# Nanobody interface with a DUF2958 domain-containing protein

The target was a DUF2958 domain-containing protein from a Cryomorphaceae bacterium, possibly just one domain of it.

Target sequence: MKLLTPELQQRFDEVGDQAEKPDPLVIAKFFDPVGSAIWYATRYNPDNNQCYGYITVKGYNDWGYFSMKALQNIKRPLAMSIKRDLSFREKPMSEAVPALKPQIRETQLQRARKETEKEHEPER

The site spanned strands bearing aromatic side chains, a neighbouring helix and nearby loops. The binder was a 113-residue nanobody, numbered sequentially like the target.

Starting binder: QVQLQESGGGLVQPGGSLRLSCAASGTTVLVYVVGWYRQAPGKERELVASIFLERNIKYAESVEGRFTISRDNVKNTLYLQMNSLKPEDTAMYYCRDVLTDSWGQGTQVTVSS

This is the structural model for those sequences.
Amino acid sequence: MKLLTPELQQRFDEVGDQAEKPDPLVIAKFFDPVGSAIWYATRYNPDNNQCYGYITVKGYNDWGYFSMKALQNIKRPLAMSIKRDLSFREKPMSEAVPALKPQIRETQLQRARKETEKEHEPER
Amino acid sequence: QVQLQESGGGLVQPGGSLRLSCAASGTTVLVYVVGWYRQAPGKERELVASIFLERNIKYAESVEGRFTISRDNVKNTLYLQMNSLKPEDTAMYYCRDVLTDSWGQGTQVTVSS
Repeated sequence: MKLLTPELQQRFDEVGDQAEKPDPLVIAKFFDPVGSAIWYATRYNPDNNQCYGYITVKGYNDWGYFSMKALQNIKRPLAMSIKRDLSFREKPMSEAVPALKPQIRETQLQRARKETEKEHEPER
Repeated sequence: QVQLQESGGGLVQPGGSLRLSCAASGTTVLVYVVGWYRQAPGKERELVASIFLERNIKYAESVEGRFTISRDNVKNTLYLQMNSLKPEDTAMYYCRDVLTDSWGQGTQVTVSS
């Protein structure tokens, strides 16, 4: 299965950079069909062929970059490869990974406080 | 298939240093969860150090500040720099790729005066 199709790349381009979003849109989900690993992709950089998103592997989880070439080339037992979840609909990271809701909510609140402080600071 | 081969073990005096290497072949192993484990005689295998992605590094408390894990994605190699070695560090050291659940055959580290 080809993971980064022309249609998916176009969708990443349409959504664009999400680095400043506390709850970014998850555009694609990739998974290991014979294991527990999942990649939630939020953006793609064609210059280096990397996505950024949230990765979970056997209880390890964190945000990070991952190479689409490396992901495409992972070989699993029974001639399996990493798959794209074709039933996955785009949704905010907090909905795709509910365990992230507390972290994302805290980031949203911090940014809202910063925006409020900026609106009131010019008088001071 | 991922194949892992450790090297760099040996006999060293207390306070000495060793650098372990783990060469990986087959698939690209370096992007996700890779790590070093050790097993002393009569003990269970324990985590020594791990890297998740490029920045989430974890150390066992007993080695923190003395050991440094790193990797070279170009050479497809995982390293463990071991400084200030103690007799308690004596063990067989293994590298692991967690995604594929692959282990090397191990390299012996012996710290003895």

All structures and binding effects here were predicted by computation, not measured in a laboratory. Each design made replacements in the reference, meaning the best binder up to that point.

## CDR2 and CDR3 along the strands

The first design combined p.Leu53Phe, p.Asn56Lys and p.Leu99Phe. Binder Leu53 had packed against target Ile55 and Asp62, Asn56 had hydrogen-bonded to that aspartate, and Leu99 had met target Trp39, Val57, Ile74 and the Arg76 backbone. The predicted verdict was reduced binding. No reliable pose emerged to show which replacement was responsible.

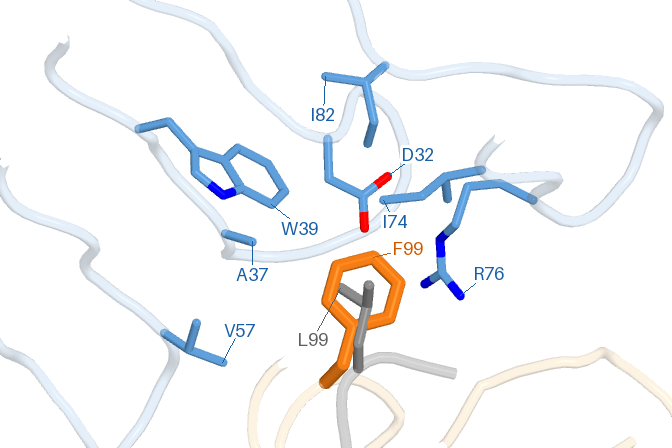
p.Leu99Phe near target Trp39, Val57 and Ile74, with the old side chain gray, the new one orange and target residues blue. The close-ups each come from a single predicted structure, whose polar contacts are dashed; the text follows the consensus of the predictions, so the two can differ.

Next came p.Phe52Tyr, at a ring lying against target Ile55, Tyr60, Asn61 and Asp62. As modelled, it appeared to impair binding severely. The pose was uncertain, but the added hydroxyl may have lacked room or a partner.

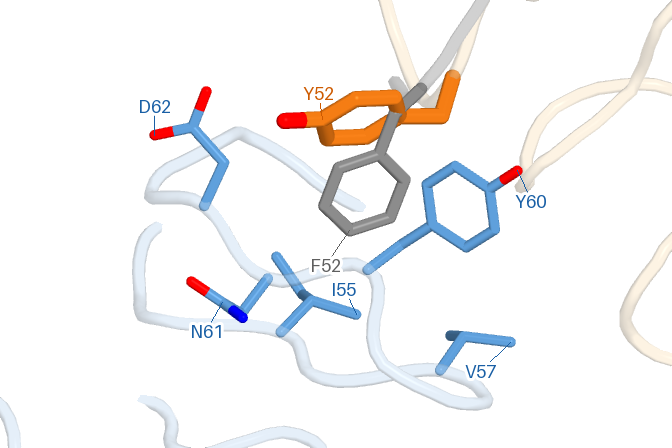
p.Phe52Tyr, overlaid on the reference pose, with target Ile55, Tyr60 and Asp62.

In p.Val98Ile, the outgoing valine had packed on target Lys58 and made a backbone hydrogen bond to it. The prediction: a better binder, which became the reference. Isoleucine kept those contacts and reached target Tyr60, probably through its extra carbon. Binder Lys58 also gained contact with that tyrosine, and binder Phe52 with target Val57.

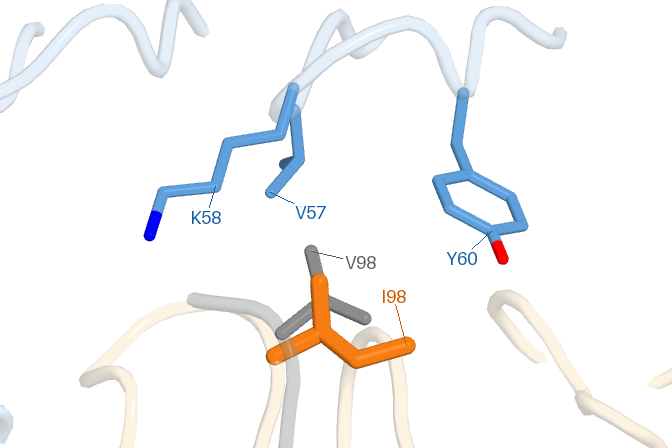
p.Val98Ile beside target Val57, Lys58 and Tyr60.

## CDR1 and CDR2 across helix and strands

p.Val29Ser, p.Val31Gln and p.Tyr32Phe came together. Neither valine had a steady contact, while the tyrosine lay against target Trp39, Phe66 and Ile74. The trio raised predicted affinity and was carried forward. Binder Ser29 stayed clear, Gln31 grazed target Ser67 and Ala70, and Phe32 packed on target Trp39, Ala70, Leu71 and Ile74. Losing the hydroxyl plausibly suited this nonpolar patch, though that replacement was not isolated.

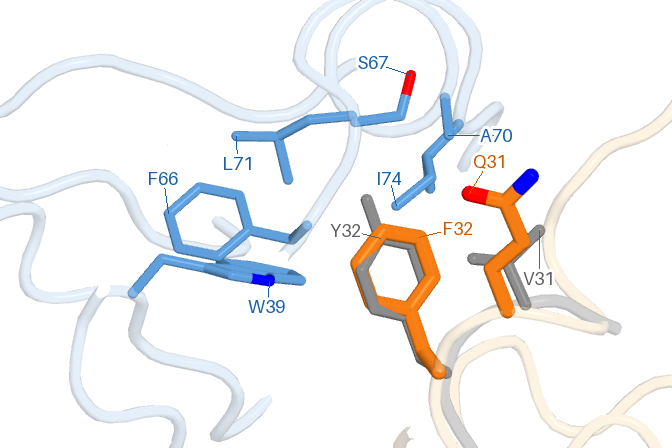
p.Tyr32Phe and p.Val31Gln with target Trp39, Ala70, Leu71 and Ile74.

p.Phe32Leu, p.Phe52Trp and p.Lys58Asp altered both phenylalanine contacts and the binder lysine resting on target Tyr60. This variant was expected to bind far less avidly than the reference. It had no dependable pose, leaving lost ring surface, added bulk and reversed charge all possible causes.

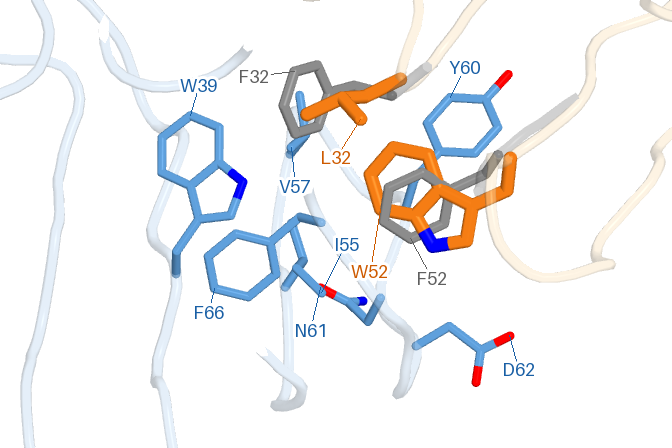
p.Phe52Trp and p.Phe32Leu, overlaid on the reference pose, with target Trp39, Ile55 and Tyr60.

Binder Thr28 had touched target Ala70, and Leu53 target Ile55 and Asp62. With p.Thr28Tyr and p.Leu53Gln in place, the modelled binder fell far short of the reference. The tyrosine found no steady partner. The glutamine kept target Ile55 and hydrogen-bonded to the Tyr65 backbone, but binder Asn56 lost its bond to target Asp62 and Phe32 left target Leu71. The new bond apparently could not offset these losses.

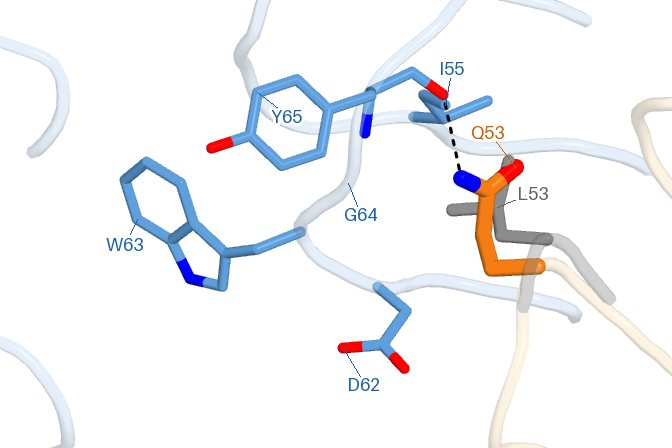
p.Leu53Gln near target Ile55, Asp62 and Tyr65.

p.Val33Ala and p.Val34Ala trimmed two valines, the first packed on target Val57 and Tyr60, the second without steady contact. The computed verdict was improved binding, and this design became the reference. Binder Ala33 only brushed target Val57, and Ile98 lost its backbone bond. However, binder Thr27 and Thr28 gained hydrogen bonds to the backbones of target Lys75 and Ala70, respectively. Smaller side chains may have let CDR1 settle against the helix and loop.

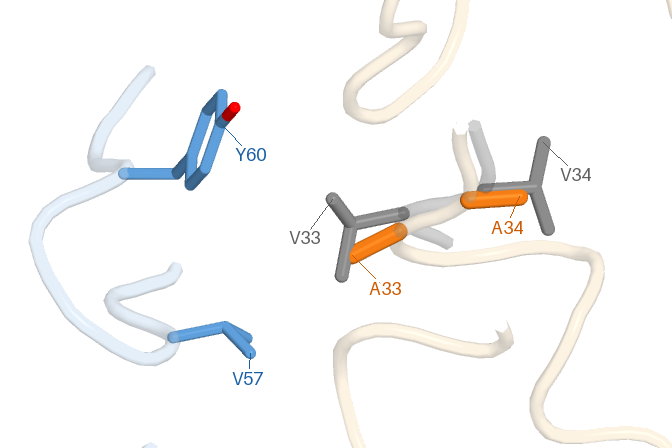
p.Val33Ala and p.Val34Ala with target Val57 and Tyr60.

p.Phe32Leu was then paired with p.Thr100Tyr. The ring had by now spanned target Trp39, Phe66, Ala70, Leu71 and Ile74, while the threonine touched target Arg76. In the model, the pair appeared to weaken binding greatly. Leucine retained only target Trp39, tyrosine skimmed target Ile74 and Lys75, and the backbone bonds from binder Thr27 and Thr28 vanished. Leucine probably filled the patch poorly, though the tyrosine may have contributed.

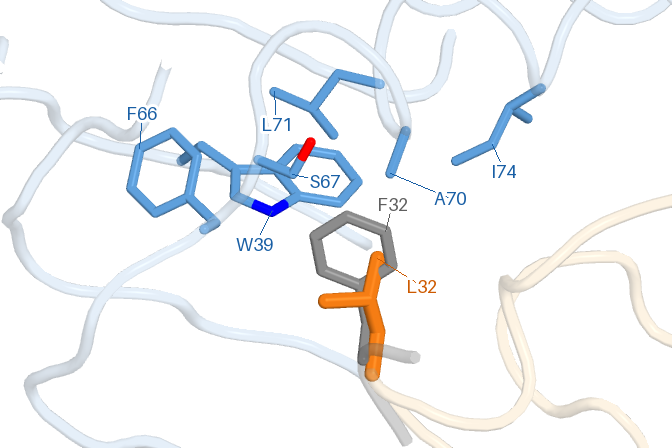
p.Phe32Leu with target Trp39, Phe66, Leu71 and Ile74.

p.Thr27Asp, p.Gln31Tyr and p.Phe52Asn changed the threonine bonded to target Lys75, the glutamine grazing target Ala70 and the ring on the strands. The prediction: a much worse binder. No trustworthy pose resulted, but a small polar asparagine seemed unlikely to replace the ring's packing.

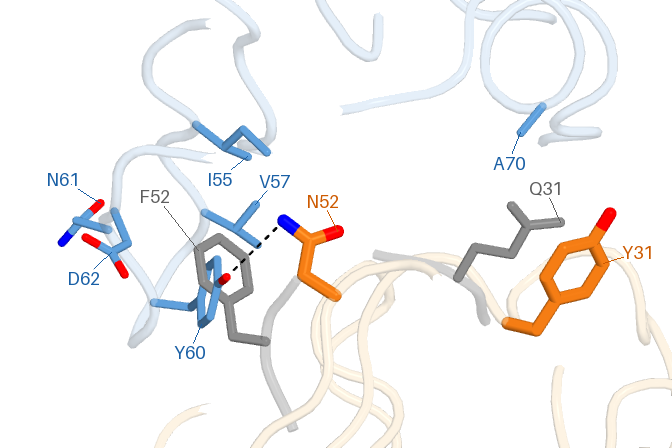
p.Phe52Asn and p.Gln31Tyr with target Ile55, Tyr60 and Ala70.

## Around target Lys58 and Tyr60

p.Arg96Gln removed a positive charge close to target Lys58. It left predicted affinity about the same, and the reference stood. Glutamine made no steady contact, binder Thr28 gained a bond to the target Asn73 backbone, and binder Lys58 left target Tyr60. Any relief of repulsion was perhaps small or cancelled out.

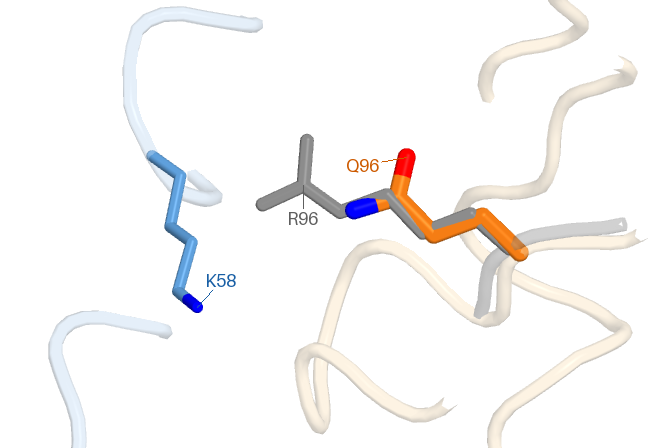
p.Arg96Gln near target Lys58.

p.Ser50Gly removed a side chain that had packed against and hydrogen-bonded to target Tyr60. The variant was predicted to bind much less tightly than the reference. Glycine offered neither interaction, and binder Leu53 slipped off target Asp62. The missing hydroxyl probably mattered, and extra backbone flexibility may have too.

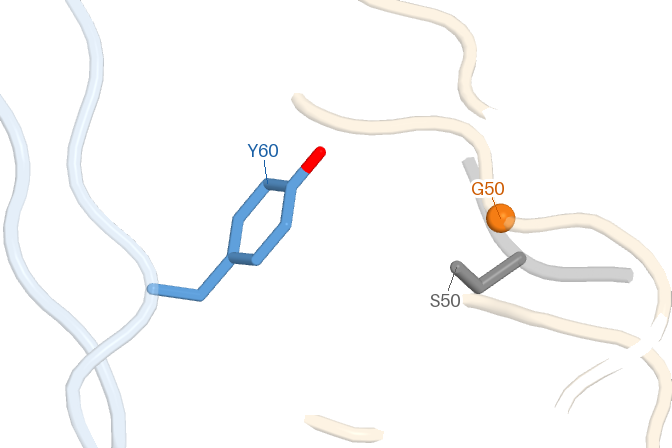
p.Ser50Gly beside target Tyr60.

## CDR1 at the helix

Binder Thr28 had been bonded to target Ala70 and packed on it and Asn73, with Gln31 at the margin and Phe32 in the nonpolar patch. With p.Thr28Glu, p.Gln31Ile and p.Phe32Tyr, the binder was predicted to underperform the reference. Glutamate touched target Ala70 without the bond, isoleucine barely reached it, and tyrosine kept only target Phe66 and Ile74. Binder Thr27 also left target Lys75, suggesting a less well seated loop.

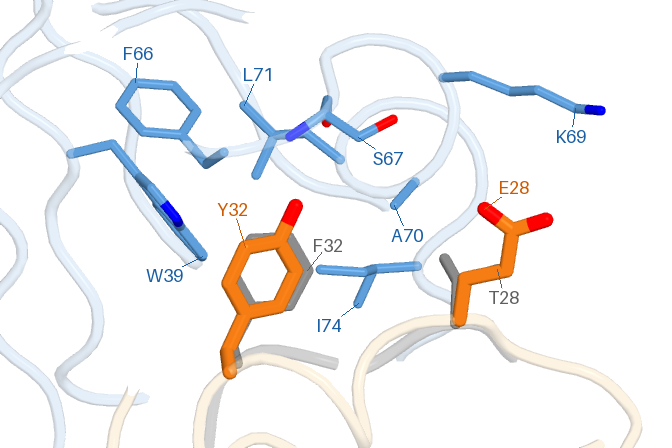
p.Phe32Tyr and p.Thr28Glu with target Trp39, Phe66, Ala70 and Ile74.

p.Thr28Asn and p.Gln31Ile revisited those helix contacts, alongside p.Glu54Thr at a residue just reaching target Tyr65. The modelled verdict was weaker binding. Binder Asn28 and Thr54 had no steady contacts, Ile31 remained marginal, and Thr27 lost its backbone bond. Threonine's short, branched shape may have suited position 28 better.

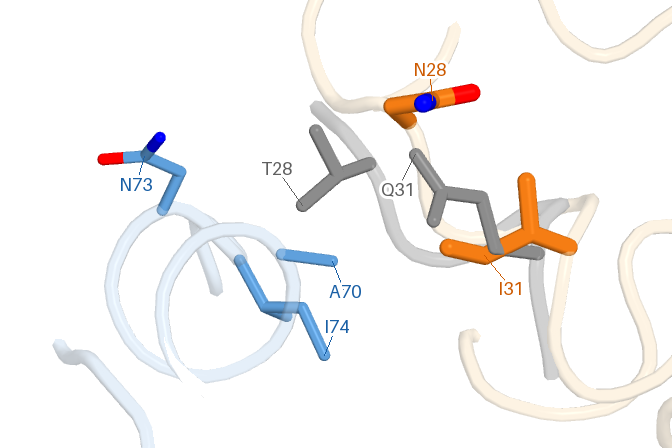
p.Thr28Asn and p.Gln31Ile near target Ala70, Asn73 and Ile74.

## The nonpolar contacts and their neighbours

p.Gln31Val, p.Phe52Met and p.Ile98His altered the light touch on target Ala70, the ring on the strands and a contact with target Tyr60. The combination appeared to impair modelled binding sharply. The pose shifted: valine stayed peripheral, methionine missed target Val57 and Asn61, and histidine packed on target Val57, Gly59 and Tyr60 and bonded to the Lys58 backbone. Binder Thr28 left target Ala70, so new contacts apparently came at CDR1's expense.

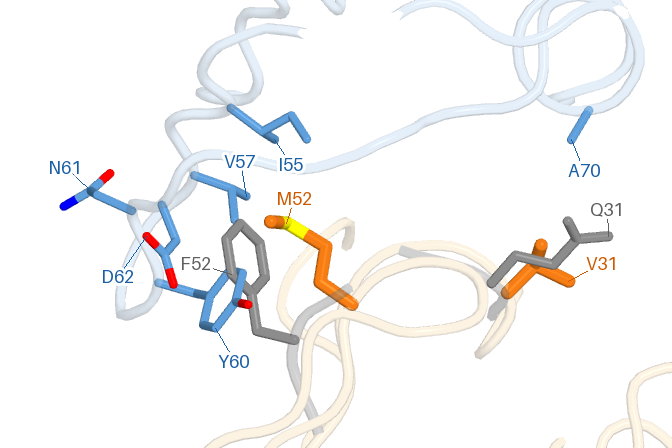
p.Phe52Met and p.Gln31Val with target Ile55, Val57, Tyr60 and Ala70.

p.Ile98Val shortened the side chain against target Tyr60. The prediction: a worse binder. Valine still touched that ring, but binder Lys58 no longer did, suggesting that isoleucine supported the surrounding packing.

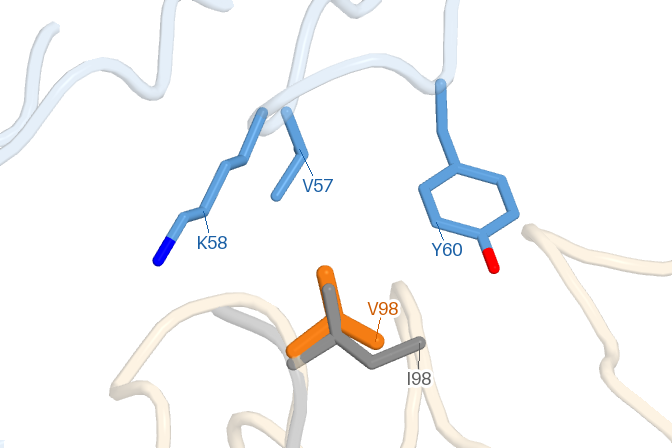
p.Ile98Val beside target Val57, Lys58 and Tyr60.

p.Thr28Leu, p.Phe52Ile and p.Arg55Tyr replaced the helix-bonded threonine, the ring on the strands and an arginine without steady contact. Together they lowered predicted affinity greatly. The binder could not be placed confidently, though the lost hydroxyl and flat ring were both plausible causes.

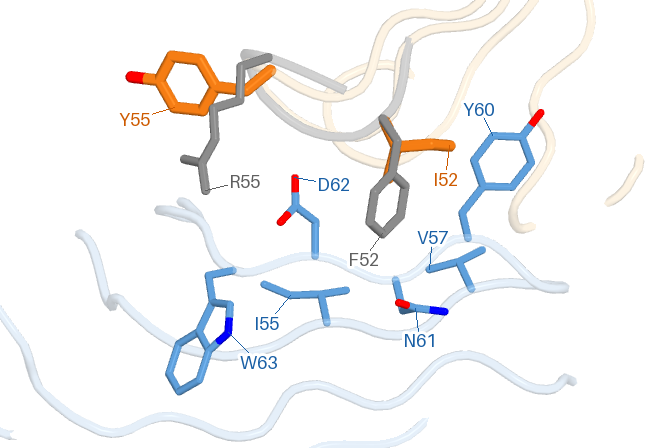
p.Phe52Ile and p.Arg55Tyr, overlaid on the reference pose, with target Ile55, Tyr60 and Trp63.

p.Phe32Tyr, p.Leu53Ile and p.Asp101Ser changed the ring in the nonpolar patch, the leucine on target Ile55 and Asp62, and a salt bridge to target Lys58. This variant was expected to bind far more weakly than the reference. With no credible pose, their separate effects remained unclear.

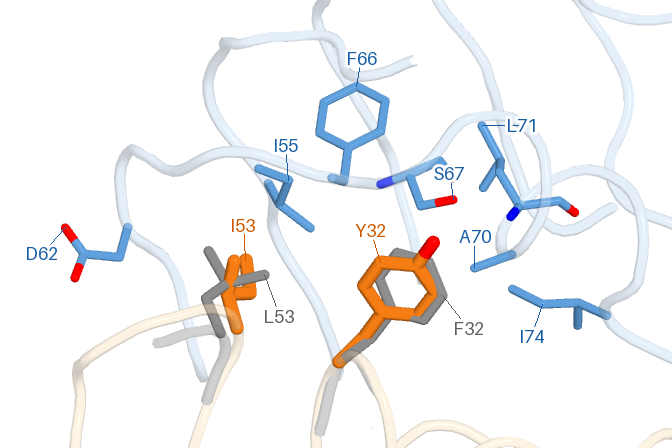
p.Phe32Tyr and p.Leu53Ile, overlaid on the reference pose, with target Ile55, Asp62, Phe66 and Leu71.

p.Thr28Arg, p.Phe32Pro and p.Leu53Asn affected the contacts at target Ala70, the nonpolar patch and target Ile55. With them in place, the modelled binder trailed the reference badly. Arginine found no steady partner, proline touched only target Trp39, and asparagine only target Gly64. Packing losses in both loops probably added up.

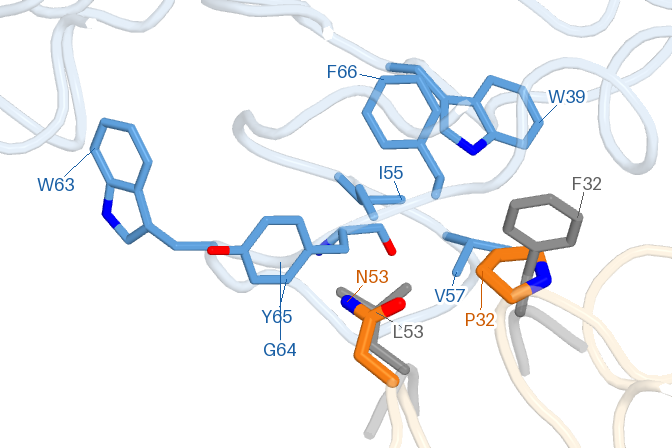
p.Thr28Arg's companion replacements, p.Phe32Pro and p.Leu53Asn, with target Trp39, Ile55, Gly64 and Phe66.

## The whole interface

The best design carried p.Val29Ser, p.Val31Gln, p.Tyr32Phe, p.Val33Ala, p.Val34Ala and p.Val98Ile. It was predicted to bind far better than the starting binder, with a confidently modelled interface.

Final binder: QVQLQESGGGLVQPGGSLRLSCAASGTTSLQFAAGWYRQAPGKERELVASIFLERNIKYAESVEGRFTISRDNVKNTLYLQMNSLKPEDTAMYYCRDILTDSWGQGTQVTVSS

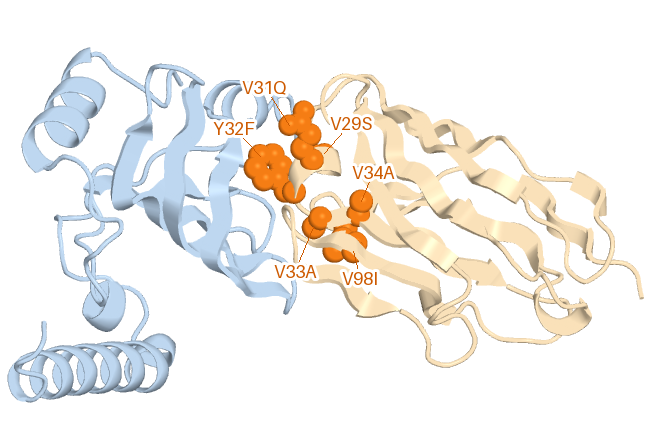
The final complex, with the target pale blue, the binder pale orange and side chains differing from the start as orange spheres.

The predictions favored phenylalanine at binder position 32, against target Trp39 and the helix, and at 52, against the strands. Around target Tyr60 they favored binder Ser50 and Ile98, each supported by a single replacement. Alanines at binder positions 33 and 34 were favored as a pair, with Thr27 and Thr28 bonding to the target backbone. Binder Leu53 and Leu99 supplied nonpolar packing and Asp101 a salt bridge, although these were changed only in combinations.

The predictions disfavored tyrosine at binder position 52, glycine at 50 and valine at 98, as well as every combination that replaced Thr28, Phe32, Phe52 or Leu53. Neutralizing binder Arg96 brought no clear gain.